Researcher: The target is coenzyme PQQ synthesis protein D (PqqD) from Actinomycetes: METFLRSELELAVTEYGAVLLDLRDGQYWQLSRTAARVVQALRDGRGRDGAVADLTSHFDVAVERARQDVDTLLDELRSAGLAVR

The starting binder is an antibody Fv: VH: EVQLQESGPSLVKPSQTLSLTCSVTGDSKSRSIWSWIRKFPGNKLEYMGYIVLPDLAFYHPSLKSRISITRDTSKNQYYLQLNSVTTEDTATYYCARYGGDYWGQGTSVTVSS VL: DIVLTQSPATLSVTPGDSVSLSCRASQSVGDRLHWYQQKSHESPRLLIKYASERLSGIPSRFSGSGSGTDFTLSINSVETEDFGMYFCQQMYQPPYTFGGGTKLEIK

Computed backbone of the complex, before any changes:
């Protein structure tokens, strides 16, 4: 099951992470540094597995925790209407 | 329902600062992005900029040296400042939500001696 | 900057006519092309977003088509309340820009 971000979202990097700009609905979403990396992996087409790999390699965290964090964020993105599937 | 209302002076002298306020009511969302757009005589529209966070705004490059867009979240107000105005800044000024689904009624500003 | 060229500058028509308004972009904007109506003494009103998505409450006689550089707004059977200015806007790449407009007027 592949999760894709809506194509009209723009990502702006900030000191504390990033902001997603939703061009369709005129809304923004603040992202933590961890969330920003997950979103970037999805934008790059590297999917859930790429996001998990980014977290484990960059933050030196356990794979199981990285999976949980990615899955939680994917659920939040879907609930907010920011993801396709 | 979301409603936007622009307010400020209708006449400004050249070299002064134009200051406008957009007051927003009825917005139930906490993450809206607000824009300023102006319409020149002759029906030419210019997207001046928009504000996301108090410290994160985006501006038209030709205005970047003299524009400031700020916000007061507690009042649901956001502000346009345009420094060093000339007669070429004479326009109707609108505030709008970033996606363009809500616009204020506009405020006419004339820059003249 | 991405330049949007609207044509014709003026369309003079009789109510009941069907019309097409053109917007051409100086480079591809994908589907990030939006259409506004502005009547005299009113604010712009968003009609169509993303080239072809009609907003809720907009009559079905309005439709949009195109992608990339060539876009069309169609009005089937123009009604008297449709007269006014029509603008296209791109939101593909900052600075976001508008076309010069087409005036739809009664013949």
């Amino acid at each position: 099951m592949e999760t894709f971000l809506r194509s009209e979202l723009e990502l702006a990097v900030t000191e504390y992470g990033a902001v997603l700009l939703d061009l369709r609905d005129g809304q923004y979403w603040q992202l933590s540094r961890t969330a920003a990396r997950v979103v970037q992996a999805l934008r790059d087409g590297r999917g859930r597995d790429g996001a998990v790999a980014d977290l484990t390699s960059h933050f030196d965290v356990a794979v199981e925790r990285a999976r949980q964090d990615v899955d939680t964020l994917l659920d939040e993105l879907r609930s907010a209407g920011l993801a396709v599937r | 329902e979301v409603q936007l209302q622009e307010s400020g002076p209708s006449l400004v002298k050249p070299s002064q600062t134009l200051s406008l306020t957009c007051s927003v009511t009825g917005d139930s969302k906490s993450r809206s992005i607000w824009s300023w757009i102006r319409k020149f005589p002759g029906n030419k529209l210019e997207y001046m900029g928009y504000i996301v966070l108090p410290d994160l705004a985006f501006y038209h490059p030709s205005l970047k040296s003299r524009i400031s867009i700020t916000r007061d979240t507690s009042k649901n107000q956001y502000y346009l400042q345009l420094n060093s105005v000339t007669t070429e800044d004479t326009a109707t000024y609108y505030c709008a939500r970033y996606g363009g689904d809500y616009w204020g009624q506009g405020t006419s500003v004339t820059v003249s001696s | 900057d991405i330049v949007l060229t609207q044509s014709p500058a003026t369309l003079s028509v009789t109510p009941g006519d069907s019309v097409s308004l053109s917007c051409r972009a100086s480079q591809s904007v994908g589907d990030r092309l939006h259409w506004y109506q502005q009547k005299s003494h009113e604010s712009p009103r968003l009609l169509i977003k993303y080239a072809s998505e009609r907003l809720s409450g907009i009559p079905s006689r309005f439709s949009g088509s195109g992608s990339g550089t060539d876009f069309t707004l169609s009005i089937n059977s123009v009604e008297t309340e449709d007269f006014g200015m029509y603008f296209c806007q791109q939101m593909y790449q900052p600075p976001y820009t508008f076309g010069g407009g087409t005036k739809l007027e009664i013949k």

Where does it sit?

Modeller: Mainly on the target's strands around V19, L21 and G26 to Q30, and the loop from L23 to D25. I call the antibody's heavy and light chains HC and LC, each numbered sequentially. HC R31 and I33 pair backbones with target Y28 and G26, HC V52, L53 and L56 cover a largely hydrophobic patch, and the LC lies beside target R24. All structures and binding outcomes here are computed, not measured.

Researcher: I'm tempted to drop the mutant with HC F58Y and LC Y92N. Would I miss a better binder?

Modeller: Yes, keep it; it is predicted to bind better and becomes the current lead. Neither new residue has a stable target contact, and HC F58 only grazes target A12. The benefit may be indirect: HC L53 reaches target V19 and HC R71 hydrogen-bonds to target Y28, although other contacts lapse.

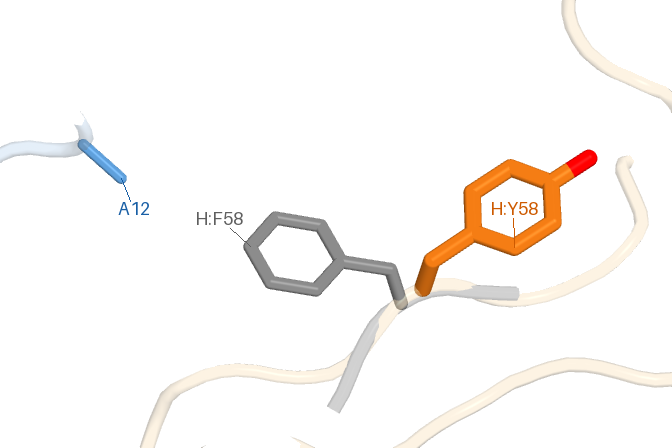
HC F58Y near target A12, with the old side chain gray, the new one orange and the target blue. Dashes in these pictures mark polar contacts in a single prediction; the text follows the consensus of the predictions, so the two can differ.

Researcher: Is the interaction likely to be reinforced by HC V52G with LC Y50S?

Modeller: No, the prediction is that it is undermined. HC V52 rests against target L21 and Y28, whereas glycine only skims Y28. LC serine gives up tyrosine's contacts with target L23 and R24, and the salt bridge from LC E53 to R24 disappears. Either truncation could be responsible.

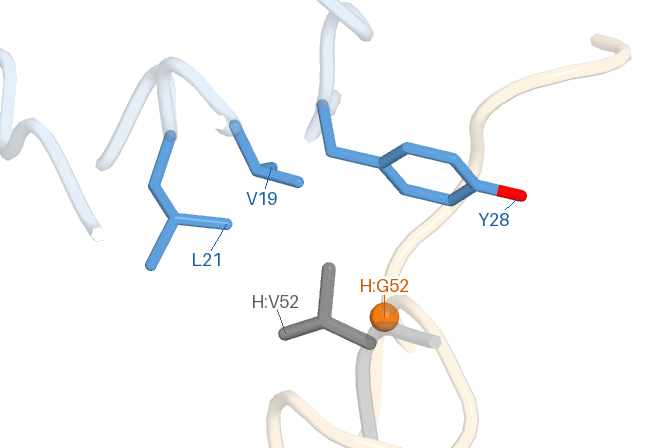
HC V52G with target V19, L21 and Y28.

Researcher: Might the HC S30V and V52I mutant be expected to bind more poorly?

Modeller: Yes, poorer binding is expected. Isoleucine still meets target L21 and Y28, and HC position 30 loses just a faint touch on Y28. The contacts don't explain the decline.

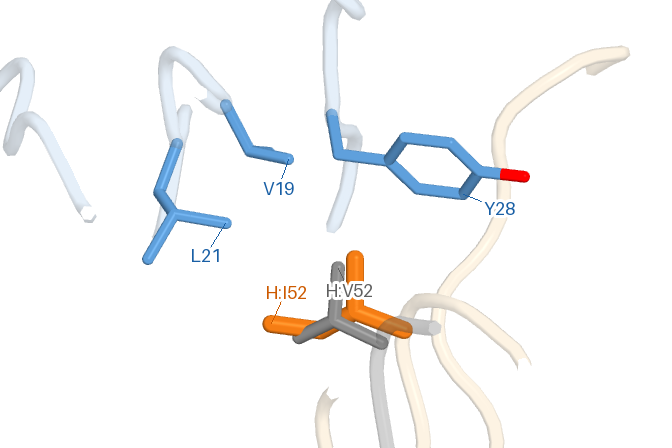
HC V52I beside target V19, L21 and Y28.

Researcher: Do HC S32Q and L53N strengthen the hold on the target?

Modeller: No, predicted binding gets far weaker, and the antibody cannot be placed reliably. In the current lead, HC S32 brushes target G26 and Y28, while HC L53 lies against V19, Y28 and Q30. Polar asparagine may suit that patch badly, but the glutamine could also contribute.

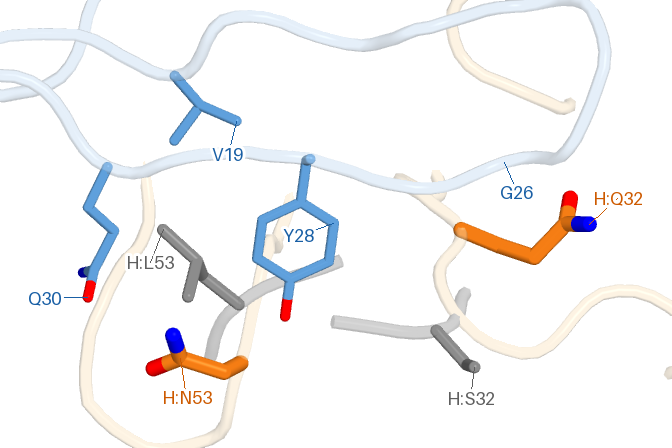
HC L53N and S32Q with target V19, G26, Y28 and Q30.

Researcher: What do HC I33V and D55S do to affinity?

Modeller: They lower the predicted affinity. Valine keeps the backbone hydrogen bond to target G26 and adds contact with Y28, while serine removes a negative charge near target E15. Both look harmless locally. However, HC L53 leaves target V19 and HC R71 loses its bond to target Y28, which may outweigh the contacts gained.

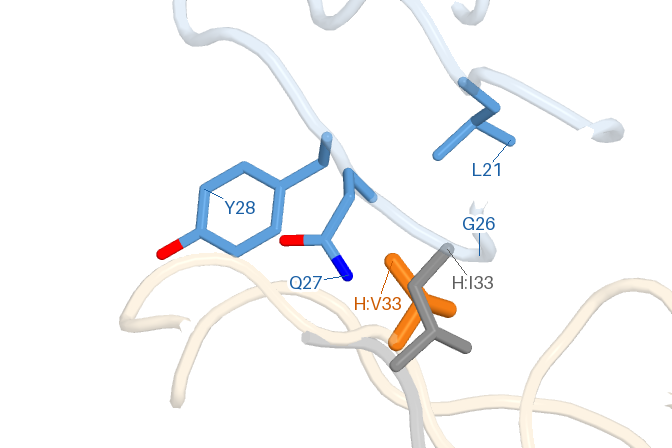
HC I33V among target L21, G26, Q27 and Y28.

Researcher: Would dropping HC K29T with LC Y50D from the panel mean missing a better binder?

Modeller: No, modelled binding is about the same, so the current lead stays. The new aspartate trades tyrosine's contacts for a salt bridge to target R24, and LC D31 bridges to it too. Meanwhile, HC position 29 lets go of target Q27, and HC R31 and I33 lose their backbone pairing. Gains and losses plausibly cancel.

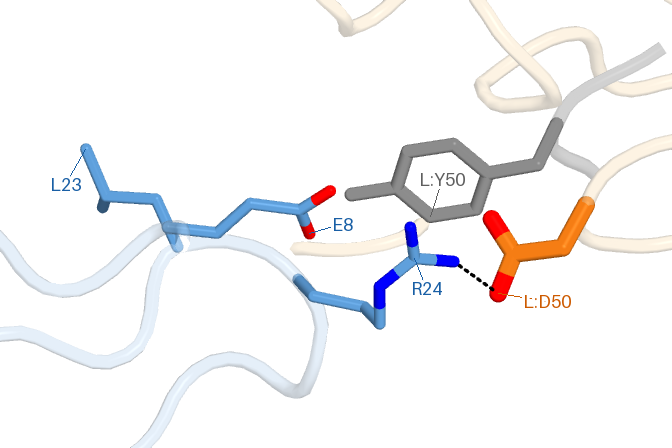
LC Y50D with target E8, L23 and R24.

Researcher: Are HC K29N, D55G, Y98F and G99T together likely to reinforce the interaction?

Modeller: Yes, it is predicted to be reinforced, and this becomes the current lead. Asparagine hydrogen-bonds to target Q27, where lysine simply leans on it. Glycine removes the negative charge near target E15, phenylalanine keeps tyrosine's packing against target L23 and G26, and threonine adds contact with target D25. No single replacement can take the credit.

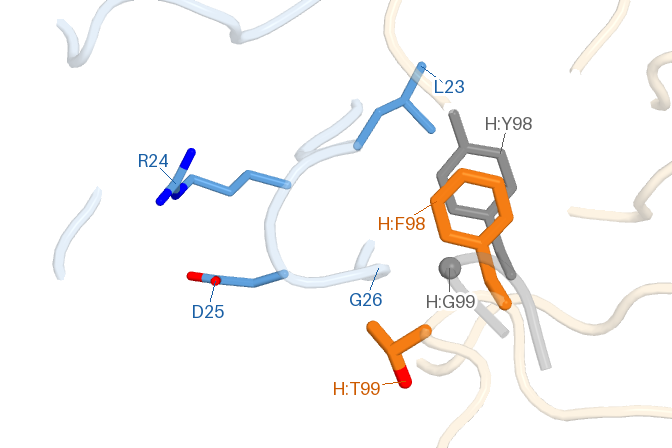
HC Y98F and G99T along target L23, R24, D25 and G26.

Researcher: Should we expect poorer binding from HC F98H with LC D31S?

Modeller: Yes, it is expected to bind more poorly. Histidine still touches target L23 and G26, but its more polar ring may match that nonpolar surface less well. Serine also forfeits the salt bridge from LC D31 to target R24, so the causes are entangled.

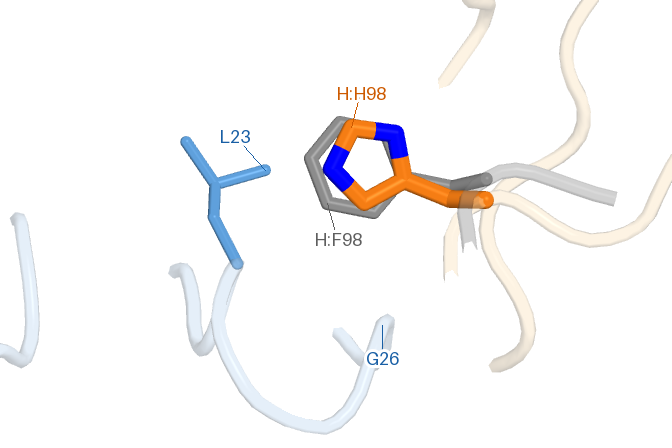
HC F98H next to target L23 and G26.

Researcher: Does combining HC Y50N and V52Y tighten the antibody's hold?

Modeller: No, computed binding weakens. HC position 50 loses a glancing contact with target L23. The new tyrosine retains target L21 and Y28 and adds V19, but HC L56 shifts from V19 to target T14 and HC R31 stops packing against Y28. The larger ring may crowd its neighbours.

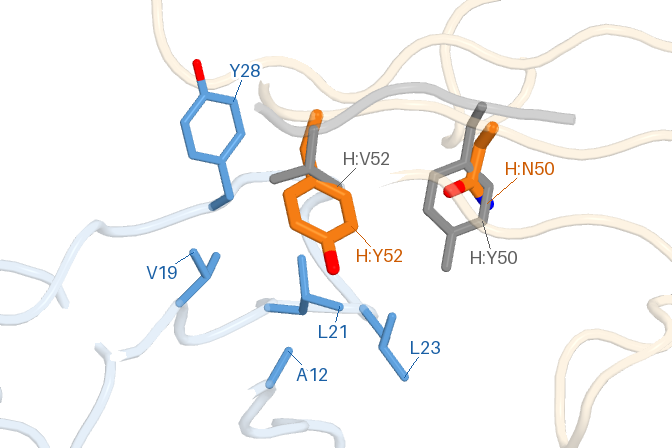
HC V52Y and Y50N with target A12, V19, L21, L23 and Y28.

Researcher: How does affinity respond to HC L53I with LC D31N?

Modeller: Predicted affinity holds steady, and neither replacement is kept. Isoleucine preserves leucine's contacts with target Y28 and Q30 and adds V19. Asparagine loses the salt bridge to target R24, suggesting that this bridge is dispensable or that the extra packing compensates.

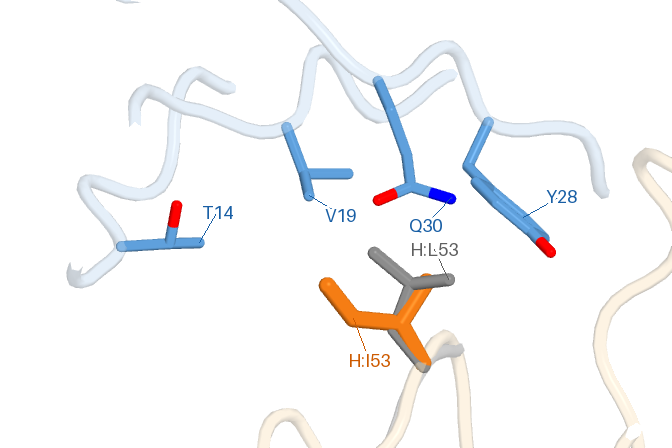
HC L53I with target T14, V19, Y28 and Q30.

Researcher: If I drop HC R31M with LC D31I, do I miss a better binder?

Modeller: No, drop it; predicted binding declines. Methionine stays paired with target Y28 but lacks arginine's hydrogen bond to Q27 and its contact with W29. Isoleucine loses the bridge to target R24. Since the previous mutant tolerates that loss, I suspect the missing arginine, though isoleucine may carry its own cost.

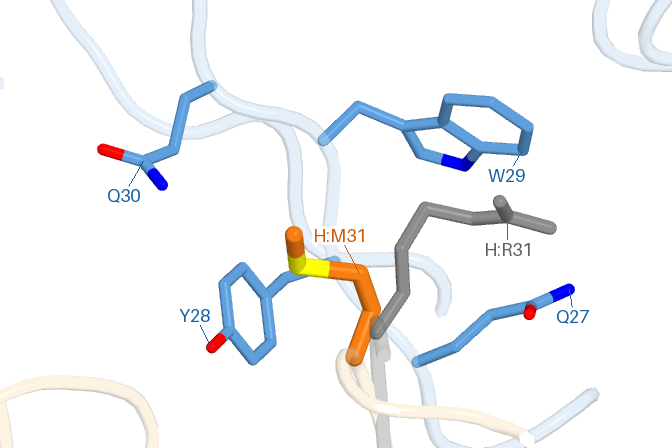
HC R31M along target Q27, Y28, W29 and Q30.

Researcher: Is HC P54Y with LC R32Y likely to reinforce the interaction?

Modeller: No, it is predicted to stay much as it is, and the current lead stands. HC position 54 has no lasting target contact either way. The LC tyrosine rests on target R24, removing arginine's like-charge encounter there but also its salt bridge to target E8. That may be an even trade, although some HC contacts with target G26 and Y28 also go.

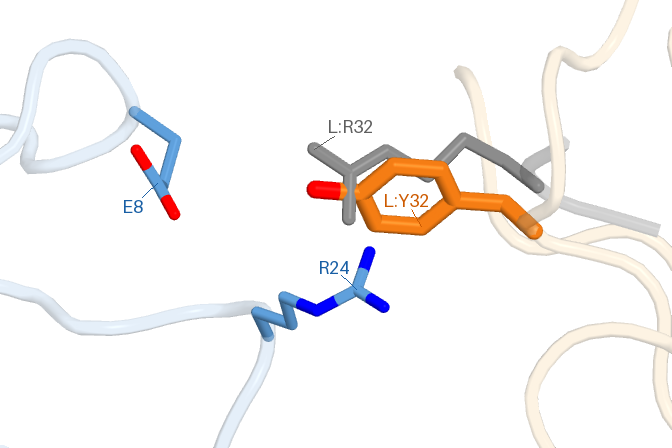
LC R32Y with target E8 and R24.

Researcher: Might the HC R31F and I33L mutant bind more poorly?

Modeller: Yes, weaker binding is expected. Both positions keep their backbone pairing, and leucine adds contact with target Y28. Phenylalanine, like methionine, loses arginine's contacts with target Q27 and W29. The repetition points toward HC R31 mattering, without isolating it.

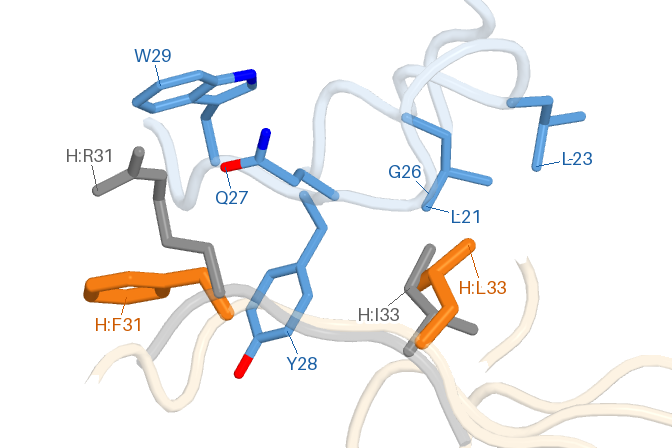
HC I33L and R31F with target L21, L23 and G26 to W29.

Researcher: Do HC S32R and LC M91K strengthen the hold on the target?

Modeller: Yes, they strengthen modelled binding, making this the current lead. Serine brushes target G26 and Y28, and arginine extends that light contact to D25 and Q27. LC position 91 has no persistent contact before or after. Elsewhere, LC Y50 trades a hydrogen bond to target R24's backbone for one to E8, and HC R71 releases target Y28. Positive charge near target D25 might help, but the contacts give no clear explanation.

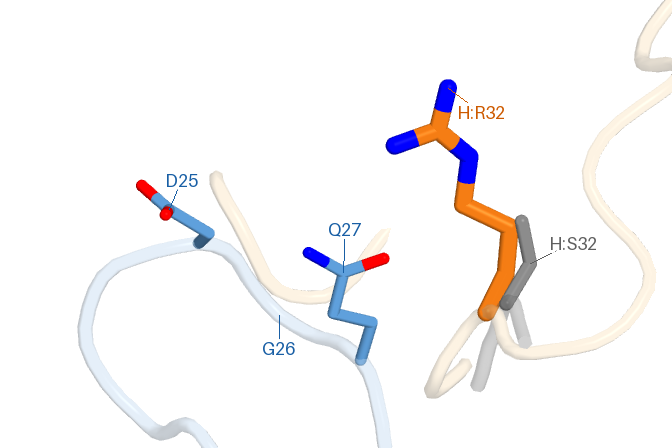
HC S32R beside target D25, G26 and Q27.

Researcher: What do HC I33N and F98L do to affinity?

Modeller: They lower predicted affinity sharply. Leucine keeps target G26 but loses phenylalanine's contact with L23. Asparagine retains isoleucine's contacts and even adds a hydrogen bond to the G26 backbone. I infer that extra hydrogen bonding cannot repay the loss of hydrophobic surface here, since burying a polar group means stripping away its water.

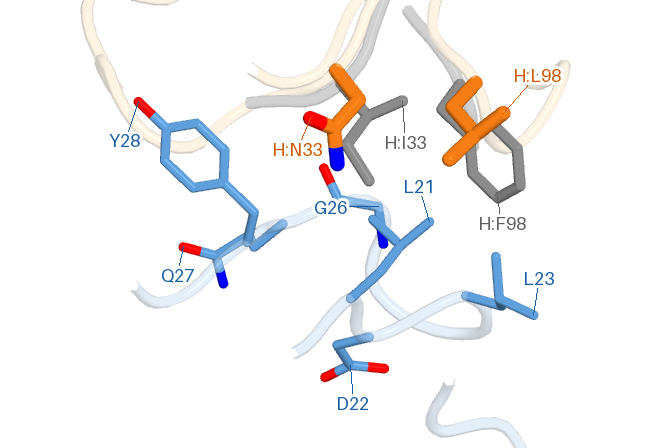
HC I33N and F98L with target L21 to L23 and G26 to Y28.

Researcher: Which design is best overall?

Modeller: The one carrying HC K29N, S32R, D55G, F58Y, Y98F and G99T with LC M91K and Y92N. It is predicted to bind far better than the start, with moderate confidence in its interface: VH: EVQLQESGPSLVKPSQTLSLTCSVTGDSNSRRIWSWIRKFPGNKLEYMGYIVLPGLAYYHPSLKSRISITRDTSKNQYYLQLNSVTTEDTATYYCARFTGDYWGQGTSVTVSS VL: DIVLTQSPATLSVTPGDSVSLSCRASQSVGDRLHWYQQKSHESPRLLIKYASERLSGIPSRFSGSGSGTDFTLSINSVETEDFGMYFCQQKNQPPYTFGGGTKLEIK

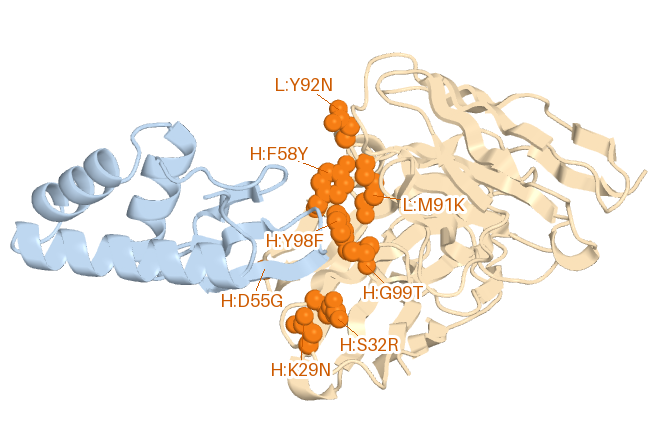
The final complex, with the target pale blue, the binder pale orange and side chains that differ from the start as orange spheres.

Researcher: So what does this target want from a binder?

Modeller: The predictions favor an HC loop running along target G26 to W29, with arginine at HC 31 reaching Q27 and W29, and isoleucine at HC 33. Over target V19, L21 and Y28, they favor aliphatic side chains: valine at HC 52 and leucine or isoleucine at HC 53, beside the unchanged HC L56. Target L23 and G26 appear to suit phenylalanine or tyrosine at HC 98.

Around that core, the favored design has asparagine at HC 29 for target Q27, HC R32 and T99 near target D25, and no acid at HC 55 near target E15. The LC contacts with target E8 and R24 seem more negotiable.

The predictions argue against shrinking or enlarging HC V52, making HC 31 hydrophobic, putting asparagine at HC 33 or 53, or using histidine or leucine at HC 98. Every mutant combines replacements, so each of these preferences remains an inference.